# Antibody variants against a bacterial DUF4160 domain-containing protein

Target, a bacterial DUF4160 domain-containing protein: MPKYSFLKYGIEIRPNEHNHKGQMAHIHIYIHGEEVGSMFLNGELRDGKLKSKDMKIVRQYVLENADEFQALWNEYQNSAY

Starting antibody, heavy and light variable domains, each numbered sequentially from its first residue: VH: QVQLQQSGTELVMPGASVKMSCKASGYTSTRYAMHWVKQRPGQGLEWIGSIYTGSGSTSHNEKFKGKATLTVDESSSTAYMQLSSLTSEDSAVYFCSRSKTPLGPMYYWGQGTSVTVSS VL: DIVLTQSPAILSVSPGERVSFSCRASQNSDLPAHWYQQRTNESPRLIIKYAELLASGIPSRFSGSGSGTDFTLSINSVESEDIADYYCQQSFDDSLTFGGGTKLELK

Structure prediction before any mutation:
């Protein structure tokens, strides 16, 4: 499973979340190794709660990597076939 | 692989204006943030301003408001900076640099354009 | 206005030594600092992003750390090709700021 980490944050794109057709691409957010939520690749929080500082940092990182994350999301969708 | 090619050296007179260019190649996206950075001889890097090509929004270091005008021509993948009312303080190397988002790190840098304002 | 203060202004070292560069922000920014290397007569290049992530193609002897207002760049065994000026950079709202730089030179 690809997992991206920096500072106290972890980012994961899960290969088996694509059981529902049409689900928008998103990543899962970890702080100190504990999942705290998920975010769409446009930087909108999908679920969970983050402090304002953590949200700003994670959002910037996700936006910076959105194309790579989208490509990996698409690869997982094709592989789950 | 993005490459930023900047226009050539400028020798200009005080009070004149100069417009320099920064052309991107090897990258087909039209959405990016372009930054302009000043470096006087023997000095550090100083941010001038930025333009986001998607919206055309600009931001400037307060020191350079009224001095620098930033534009883009999306059809040619070229960013421009015009410096007005030149003085000897404007003699410097000017870099363009590019990030994927307005606040992200600057992944790509041009080779610099040297401007010398004659006395 | 946020000011990034880098110290010291000059680091003089021998090859193989460990060196650290300090960057301090005058205010807490919500975004981590990034680091750039500039060799003589060259353009800057990104070496560390988001305080601690190595940029593509950068040797593993470079590392970064810090948060809040204090950021550190380290080289664990200096090589001659590392002789350059080093700048930290931080974003705040809709503006960007560079530190004043630290020159790394050989003894």
């Amino acid at each position: 499973m690809p997992k991206y980490s920096f500072l106290k944050y972890g980012i994961e794109i899960r290969p088996n979340e694509h059981n529902h057709k049409g689900q928008m691409a998103h990543i899962h957010i970890y702080i100190h190794g504990e999942e705290v939520g998920s975010m769409f690749l446009n930087g909108e929080l999908r679920d969970g709660k983050l402090k304002s500082k953590d949200m700003k940092i994670v959002r910037q990182y996700v936006l910076e990597n959105a194309d790579e994350f989208q490509a990996l999301w698409n690869e997982y969708q094709n592989s789950a076939y | 692989q993005v490459q930023l090619q900047q226009s050539g050296t400028e020798l200009v007179m005080p009070g004149a204006s100069v417009k320099m260019s920064c052309k991107a190649s090897g990258y087909t996206s039209t959405r990016y943030a372009m930054h302009w950075v000043k470096q006087r001889p023997g000095q550090g890097l100083e941010w001038i301003g930025s333009i986001y090509t998607g919206s055309g929004s600009t931001s400037h270091n307060e020191k350079f408001k009224g001095k620098a005008t930033l534009t883009v021509d999306e059809s040619s993948s070229t960013a421009y900076m015009q410096l007005s009312s030149l003085t000897s303080e404007d003699s410097a190397v000017y870099f363009c640099s590019r990030s994927k988002t307005p606040l992200g790190p600057m992944y790509y840098w041009g080779q610099g354009t040297s401007v010398t304002v004659s006395s | 206005d946020i000011v990034l203060t880098q110290s010291p202004a000059i680091l003089s070292v021998s090859p193989g030594e460990r060196v650290s560069f300090s960057c301090r922000a005058s205010q807490n920014s919500d975004l981590p600092a990034h680091w750039y290397q500039q060799r003589t007569n060259e353009s800057p290049r990104l070496i560390i992003k988001y305080a601690e992530l190595l940029a593509s193609g950068i040797p593993s002897r470079f590392s970064g750390s810090g948060s809040g207002t204090d950021f550190t760049l380290s080289i664990n065994s200096v090589e001659s090709e590392d002789i350059a000026d080093y700048y930290c950079q931080q974003s705040f709202d809709d503006s960007l700021t560079f530190g004043g730089g630290t020159k790394l030179e050989l003894k």

Every structure and outcome below was computed, not measured: the effect of each mutation was inferred from how a structure prediction model judged the interface.

## 1. Heavy Arg31, Thr101 and Gly104

The first variant carried three heavy-chain mutations: arginine 31 to serine in CDR-H1, and threonine 101 to tyrosine and glycine 104 to threonine in CDR-H3. Together they were predicted to diminish binding by a large margin, and the starting design remained the running best. Arg31 had made no steady contact with the target. Thr101 had hydrogen-bonded to the target's Gln60 and Glu64 and rested against Leu63 and Glu64, while Gly104 only grazed Gln60 and Glu64. The model could not place the variant with confidence, so no new contacts can be read. Crowding by the larger residues at 101 and 104 is a plausible inference, but the three effects cannot be separated.

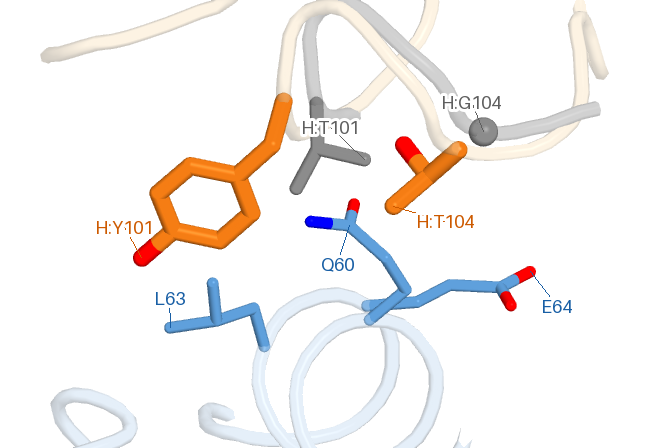
Heavy threonine 101 to tyrosine and glycine 104 to threonine, with old side chains in gray, new ones in orange and the target's Gln60, Leu63 and Glu64 in blue. In every panel, a dashed line is a polar contact in that particular model; the description keeps to bonds found in a majority of the models.

## 2. Heavy Lys100 and light Asp94

Here heavy lysine 100, in CDR-H3, was changed to proline, and light aspartate 94, in CDR-L3, to serine. Computed binding went up, and both mutations were carried forward in a new running best. Residue 100 lay against the target's Glu64 before and after, although proline gave up lysine's positive charge. Light residue 94 had no steady contact in either form. The gains were elsewhere: the backbone of heavy Gly104 now hydrogen-bonded to Gln60, and the side chain of light Tyr50 to the backbone of that same target residue. These may account for the improvement, but which mutation brought them about is unknown.

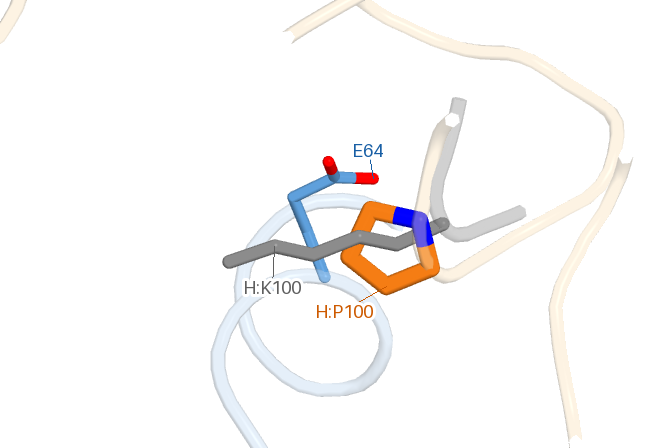
Heavy lysine 100 to proline, with the target's Glu64 drawn.

## 3. Light Ser29

This variant had a single mutation in CDR-L1, light serine 29 to asparagine. It was expected to reduce affinity severely, so serine stayed. In the running best, the backbone of Ser29 hydrogen-bonded to the target's Lys56. With asparagine, the complex had no reliable predicted arrangement. Since the bond came from the backbone, the loss is not a simple exchange of one side-chain contact for another; asparagine's greater size may have disturbed the loop, though the contacts do not show this.

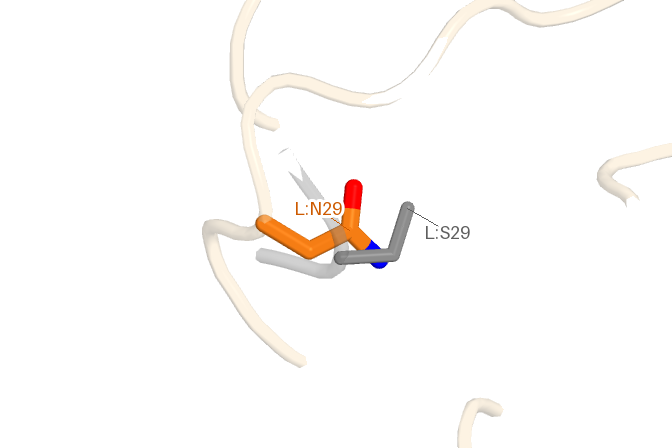
Light serine 29 to asparagine, laid onto the earlier design's pose, with no target residue close enough to be drawn.

## 4. Heavy Tyr52 and Pro100, light Ser95

Three mutations came together: heavy tyrosine 52 to serine in CDR-H2, heavy proline 100 back to lysine in CDR-H3, and light serine 95 to proline in CDR-L3. Predicted binding was improved, and all three entered the running best. Heavy residue 52 and light residue 95 lacked steady target contacts throughout, and residue 100 again rested on Glu64. Around them, light Asp30 gained a salt bridge with the target's Lys8 but no longer lay on Lys53, light Ala51 met Leu7, and light Phe92 reached Lys53. The backbone hydrogen bonds from heavy Gly104 to Gln60 and from light Ser29 to Lys56 disappeared. The new opposite-charge pairing may have helped, but the contacts do not reveal which mutation mattered.

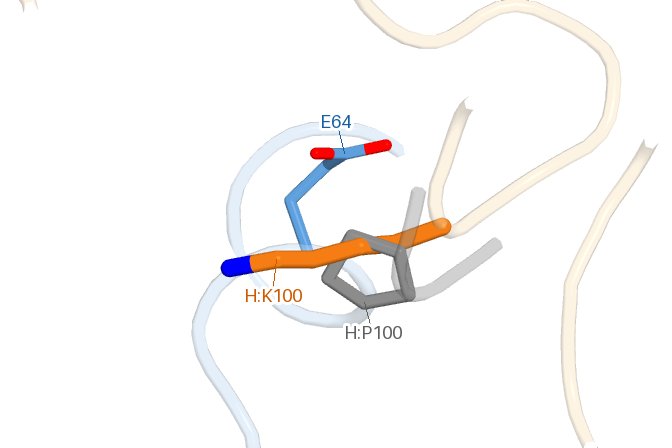
Heavy proline 100 to lysine, with the target's Glu64 drawn.

## 5. Heavy Gly104

Heavy glycine 104, in CDR-H3, was mutated to arginine, with nothing else altered. Computed binding went down sharply, and glycine was retained. Gly104 sat at the edge of the target's Gln60 and Glu64, touching them only lightly. Arginine might have been expected to attract the negatively charged Glu64, yet the model found no dependable pose. The likeliest inference is that a long side chain does not fit here, and that its favorable charge could not compensate.

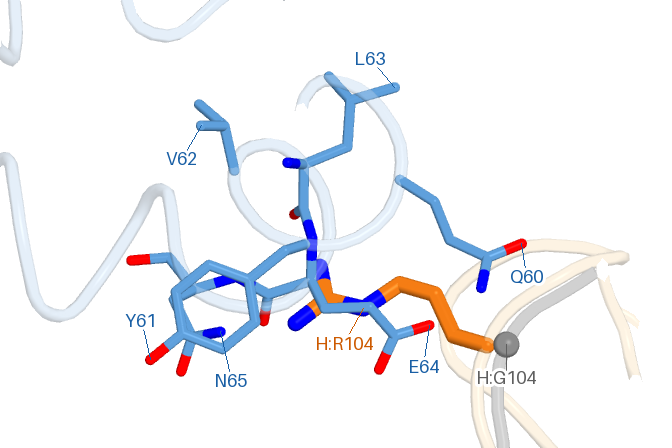
Heavy glycine 104 to arginine, laid onto the earlier design's pose, with the target's Gln60, Tyr61, Val62, Leu63, Glu64 and Asn65 drawn.

## 6. Light Pro32

The only mutation in this variant was light proline 32 to glutamine, in CDR-L1. It was predicted to diminish binding greatly, leaving the running best as it was. Proline had lain against the target's Ile57, one nonpolar residue against another. Glutamine is polar and more flexible, which plausibly suits that neighbor less well. The glutamine form had no trustworthy placement, so its own contacts remain unknown.

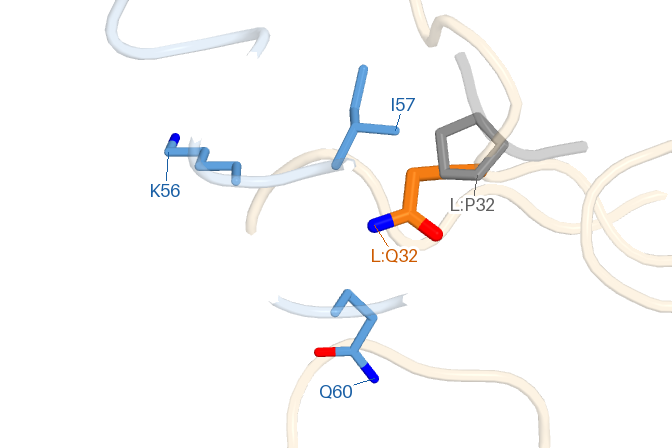
Light proline 32 to glutamine, with the target's Lys56, Ile57 and Gln60 drawn.

## 7. Heavy Tyr107 and light Phe92

One mutation in each chain defined this variant: heavy tyrosine 107 to histidine in CDR-H3, and light phenylalanine 92 to lysine in CDR-L3. Together they were expected to reduce affinity by a wide margin, and neither was kept. Tyr107 had hydrogen-bonded to the target's Glu64. Phe92 had covered Lys53, Lys56 and Ile57, while its backbone hydrogen-bonded to Lys56. A lysine at 92 would bring positive charge toward two target lysines, a reasonable source of repulsion. The predicted complex was too uncertain to confirm this, and histidine's share of the loss is unresolved.

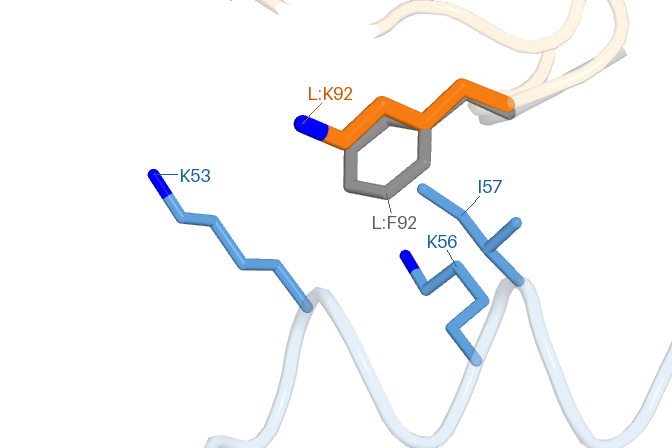
Light phenylalanine 92 to lysine, with the target's Lys53, Lys56 and Ile57 drawn.

## 8. Light Ala55

Light alanine 55, in CDR-L2, became glutamate in this single-mutation variant. Predicted binding was improved, and Glu55 joined the running best. Neither alanine nor glutamate made steady contact with the target. Nearby, light Glu52 now rested on the target's Leu7, while light Phe92 let go of Lys53. These small shifts do not explain the gain, so the benefit belongs to the mutation but its mechanism stays open.

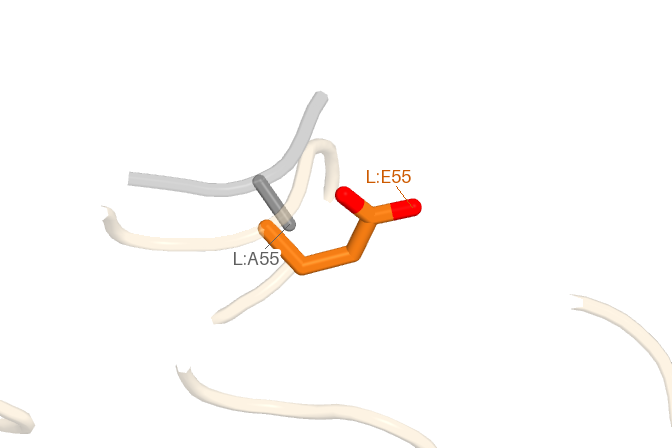
Light alanine 55 to glutamate, with no target residue close enough to be drawn.

## 9. Light Phe92

Light phenylalanine 92, in CDR-L3, was replaced by tyrosine, and no other residue changed. Computed binding went down, though less drastically than in the earlier losing variants, and phenylalanine stayed. In the running best, Phe92 lay on the target's Ile57 and Gln60. Tyrosine covered Lys53, Lys56 and Ile57, and its backbone hydrogen-bonded to Lys56. By contact alone this looks like no loss, so the contacts do not explain the result. Tyrosine keeps the aromatic ring but adds a polar hydroxyl, which may be less welcome here.

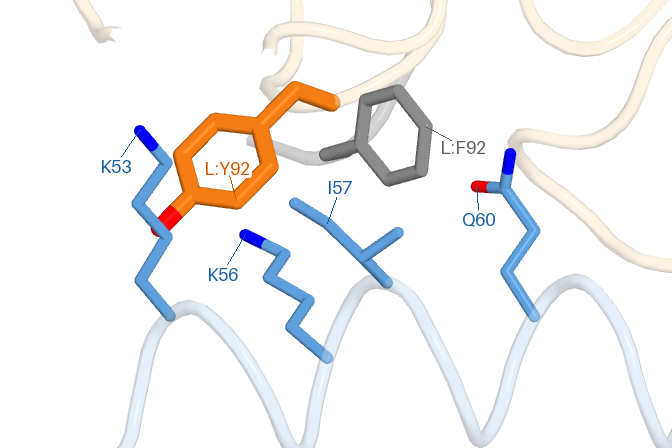
Light phenylalanine 92 to tyrosine, with the target's Lys53, Lys56, Ile57 and Gln60 drawn.

## 10. Heavy Gly104 and light Asp93

This variant combined heavy glycine 104 to leucine, in CDR-H3, with light aspartate 93 to leucine, in CDR-L3. The pair was predicted to diminish binding heavily, and the running best was unchanged. Gly104 had only brushed the target's Gln60 and Glu64, whereas Asp93 had formed a salt bridge with Lys56. Leucine has no charge with which to keep that bridge, and it adds bulk at 104. Either change could have contributed; the model offered no secure pose by which to tell them apart.

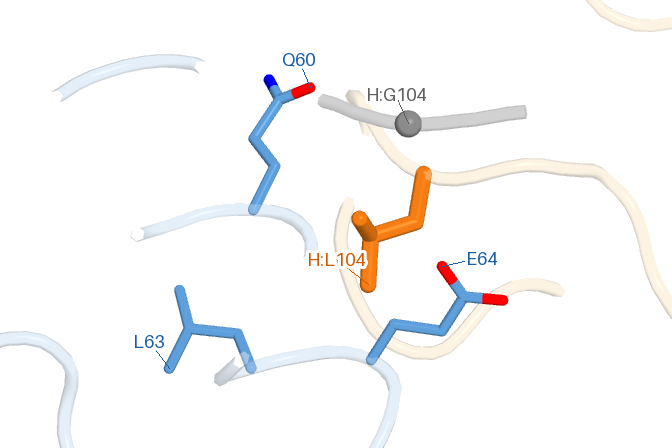
Heavy glycine 104 to leucine, with the target's Gln60, Leu63 and Glu64 drawn.

## 11. Heavy Tyr107, light Tyr50 and Asp93

Three mutations were made at once: heavy tyrosine 107 to threonine in CDR-H3, light tyrosine 50 to leucine in CDR-L2, and light aspartate 93 to isoleucine in CDR-L3. They were expected to reduce affinity markedly, and none was carried forward. Thr107 lost tyrosine's hydrogen bond and packing with the target's Glu64, and Ile93 lost the salt bridge with Lys56. Leu50 still lay on Phe6 and Tyr61 and also met Gln60, but it lost tyrosine's contact and hydrogen bond with Glu64. New contacts from heavy Leu103 and Gly104 to Gln60, and from light Lys49 to Glu64, did not compensate. The lost polar and charged interactions offer a sensible joint explanation, without showing which mattered most.

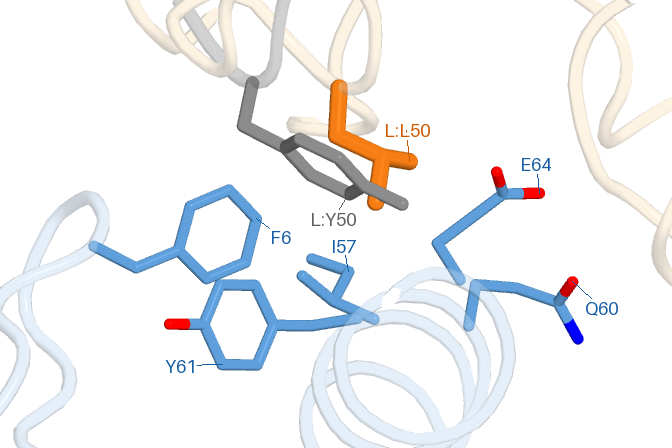
Light tyrosine 50 to leucine, with the target's Phe6, Ile57, Gln60, Tyr61 and Glu64 drawn.

## 12. Heavy Gly104 and light Asp93

Heavy glycine 104, in CDR-H3, was changed to glutamine, and light aspartate 93, in CDR-L3, to tryptophan. Computed binding fell steeply, so both original residues stayed. Gly104 had been a marginal neighbor of the target's Gln60 and Glu64, and Asp93 had paired with the positive charge of Lys56. Tryptophan is large and uncharged and cannot replace that pairing, while glutamine adds length at 104. With no reliable pose, the loss cannot be divided between them.

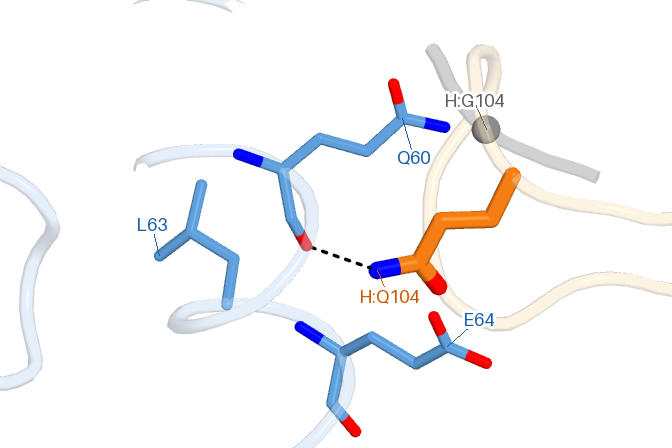
Heavy glycine 104 to glutamine, with the target's Gln60, Leu63 and Glu64 drawn.

## 13. Light Asp30 and Glu52

Two light-chain mutations were paired: aspartate 30 to tyrosine in CDR-L1, and glutamate 52 to aspartate in CDR-L2. Predicted binding was greatly reduced, and the running best kept Asp30 and Glu52. Asp30 had made only slight contact with the target's Lys53 and Ile57; Tyr30 lay on Leu7, Tyr9 and Ile57. Asp52 preserved glutamate's packing on Phe6 and Leu7 and its side-chain hydrogen bond to the backbone of Leu7. The listed contacts therefore do not explain the drop. Losing a negative charge near Lys53 is one possibility, but neither mutation was isolated.

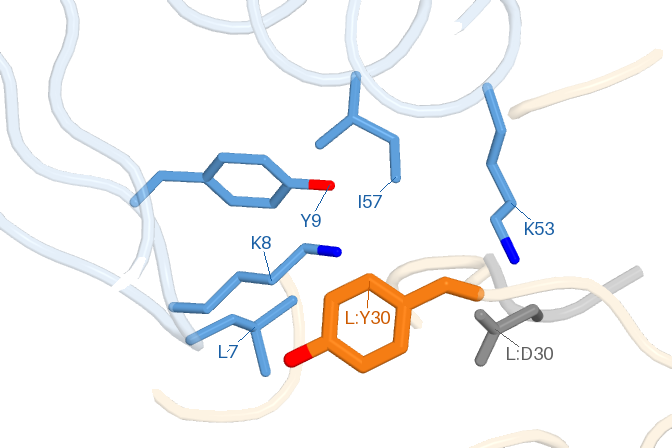
Light aspartate 30 to tyrosine, with the target's Leu7, Lys8, Tyr9, Lys53 and Ile57 drawn.

## 14. Heavy Pro105

Heavy proline 105, in CDR-H3, was mutated to asparagine as the sole change. It was predicted to boost binding, and Asn105 entered the running best. Proline had rested on the target's Glu64. Asparagine kept that contact and added hydrogen bonds to Glu64 from both its side chain and its backbone. Light Tyr50 also gained side-chain hydrogen bonds to the backbone of Gln60 and Tyr61, while light Ala51 lost its contact with Leu7. A polar side chain beside a charged glutamate is a natural explanation for the gain.

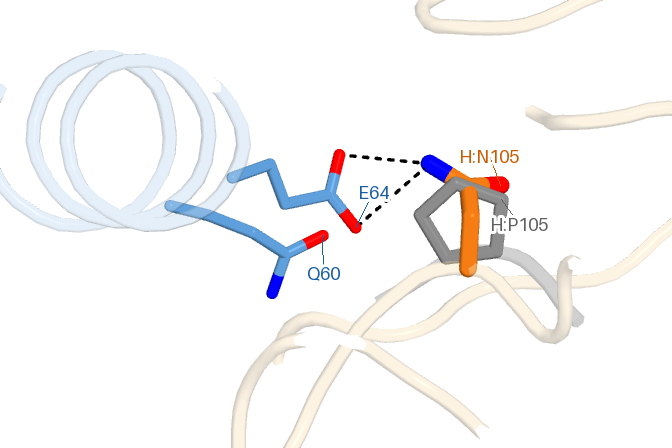
Heavy proline 105 to asparagine, with the target's Gln60 and Glu64 drawn.

## 15. Light Tyr50

In this variant light tyrosine 50, in CDR-L2, was cut back to alanine, with no accompanying mutation. It was expected to reduce affinity drastically, and tyrosine was kept. Tyr50 had lain on the target's Phe6, Gln60 and Tyr61, with side-chain hydrogen bonds to Glu64 and to the backbone of Gln60 and Tyr61. Alanine has neither the aromatic ring nor the hydroxyl needed to do both jobs. The model no longer gave a convincing complex, consistent with Tyr50 being a major anchor.

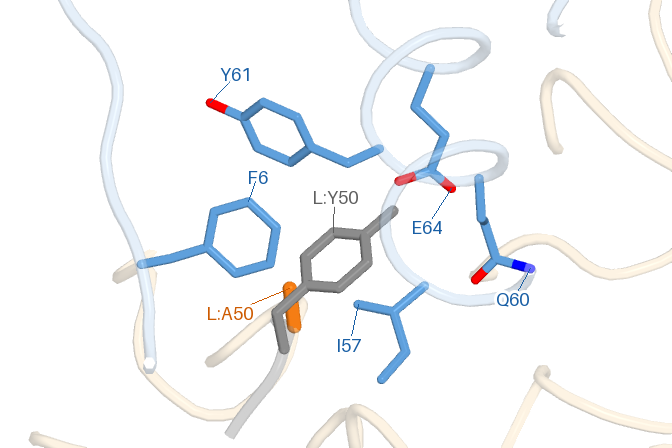
Light tyrosine 50 to alanine, laid onto the earlier design's pose, with the target's Phe6, Ile57, Gln60, Tyr61 and Glu64 drawn.

## 16. Heavy Tyr107 and light Leu31

The mutations here were heavy tyrosine 107 to leucine, in CDR-H3, and light leucine 31 to lysine, in CDR-L1. Computed binding went down by a large amount, and neither was adopted. Leu107 lost tyrosine's hydrogen bond and packing with the target's Glu64. Lys31 still lay on Ile57 but came close to Lys56, placing like charges together. Heavy Asn105 also lost its backbone hydrogen bond to Glu64, and light Tyr50 gave up its contacts with Gln60 for packing on Glu64. A new salt bridge from light Lys49 to Glu64 did not offset the damage. Lost polarity at 107 and repulsion at 31 are both credible causes, but they were not tested apart.

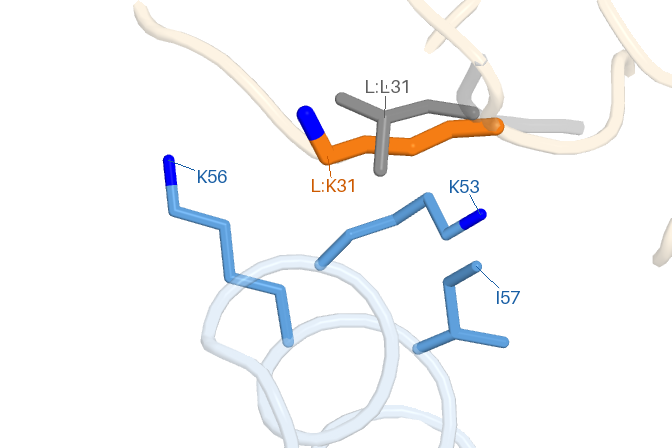
Light leucine 31 to lysine, with the target's Lys53, Lys56 and Ile57 drawn.

## The final design

The overall best was the variant with heavy Asn105, built on the earlier accepted mutations. Relative to the start, it carried heavy Ser52 and Asn105 and light Glu55, Ser94 and Pro95; heavy residue 100 was lysine again. Its computed binding was far better than that of the starting design, with a confidently predicted interface.

Final antibody, heavy and light variable domains: VH: QVQLQQSGTELVMPGASVKMSCKASGYTSTRYAMHWVKQRPGQGLEWIGSISTGSGSTSHNEKFKGKATLTVDESSSTAYMQLSSLTSEDSAVYFCSRSKTPLGNMYYWGQGTSVTVSS VL: DIVLTQSPAILSVSPGERVSFSCRASQNSDLPAHWYQQRTNESPRLIIKYAELLESGIPSRFSGSGSGTDFTLSINSVESEDIADYYCQQSFDSPLTFGGGTKLELK

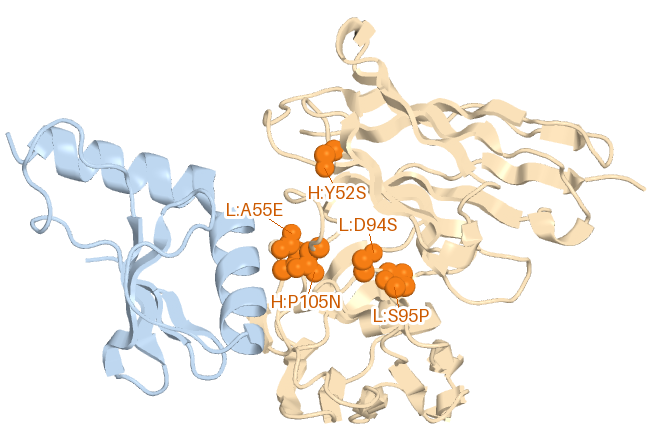
The whole final complex, with the target in pale blue, the binder in pale orange and the side chains that differ from the start as orange spheres.

## What this target wants from a binder

The predictions favor a binder that matches a mixed surface: nonpolar Phe6, Leu7 and Ile57, positively charged Lys53 and Lys56, and polar or negative Gln60 and Glu64. The clearest anchor was light Tyr50, which offered both an aromatic surface and hydrogen bonds; alanine alone was predicted to be very costly there. Light Phe92 was favored over tyrosine, and light Pro32 over glutamine, pointing to nonpolar side chains near Ile57. Light Ser29 was favored over asparagine, for reasons the contacts leave unclear.

Near Glu64, heavy Asn105 was favored over proline, supporting a hydrogen-bonding side chain. Heavy Tyr107 probably serves a similar role, since histidine, threonine and leucine all appeared in losing variants, though always with other mutations. Heavy position 104 favored glycine: arginine alone was predicted to be very harmful, and threonine, leucine and glutamine fared no better in combinations.

Facing Lys56, a negative side chain at light position 93 looks advisable, because every uncharged replacement came in a losing variant, again never alone. Added positive charge at light positions 31 and 92 is best avoided, with the same reservation. Light Glu55 was favored without touching the target, a reminder that visible contacts do not explain every predicted gain.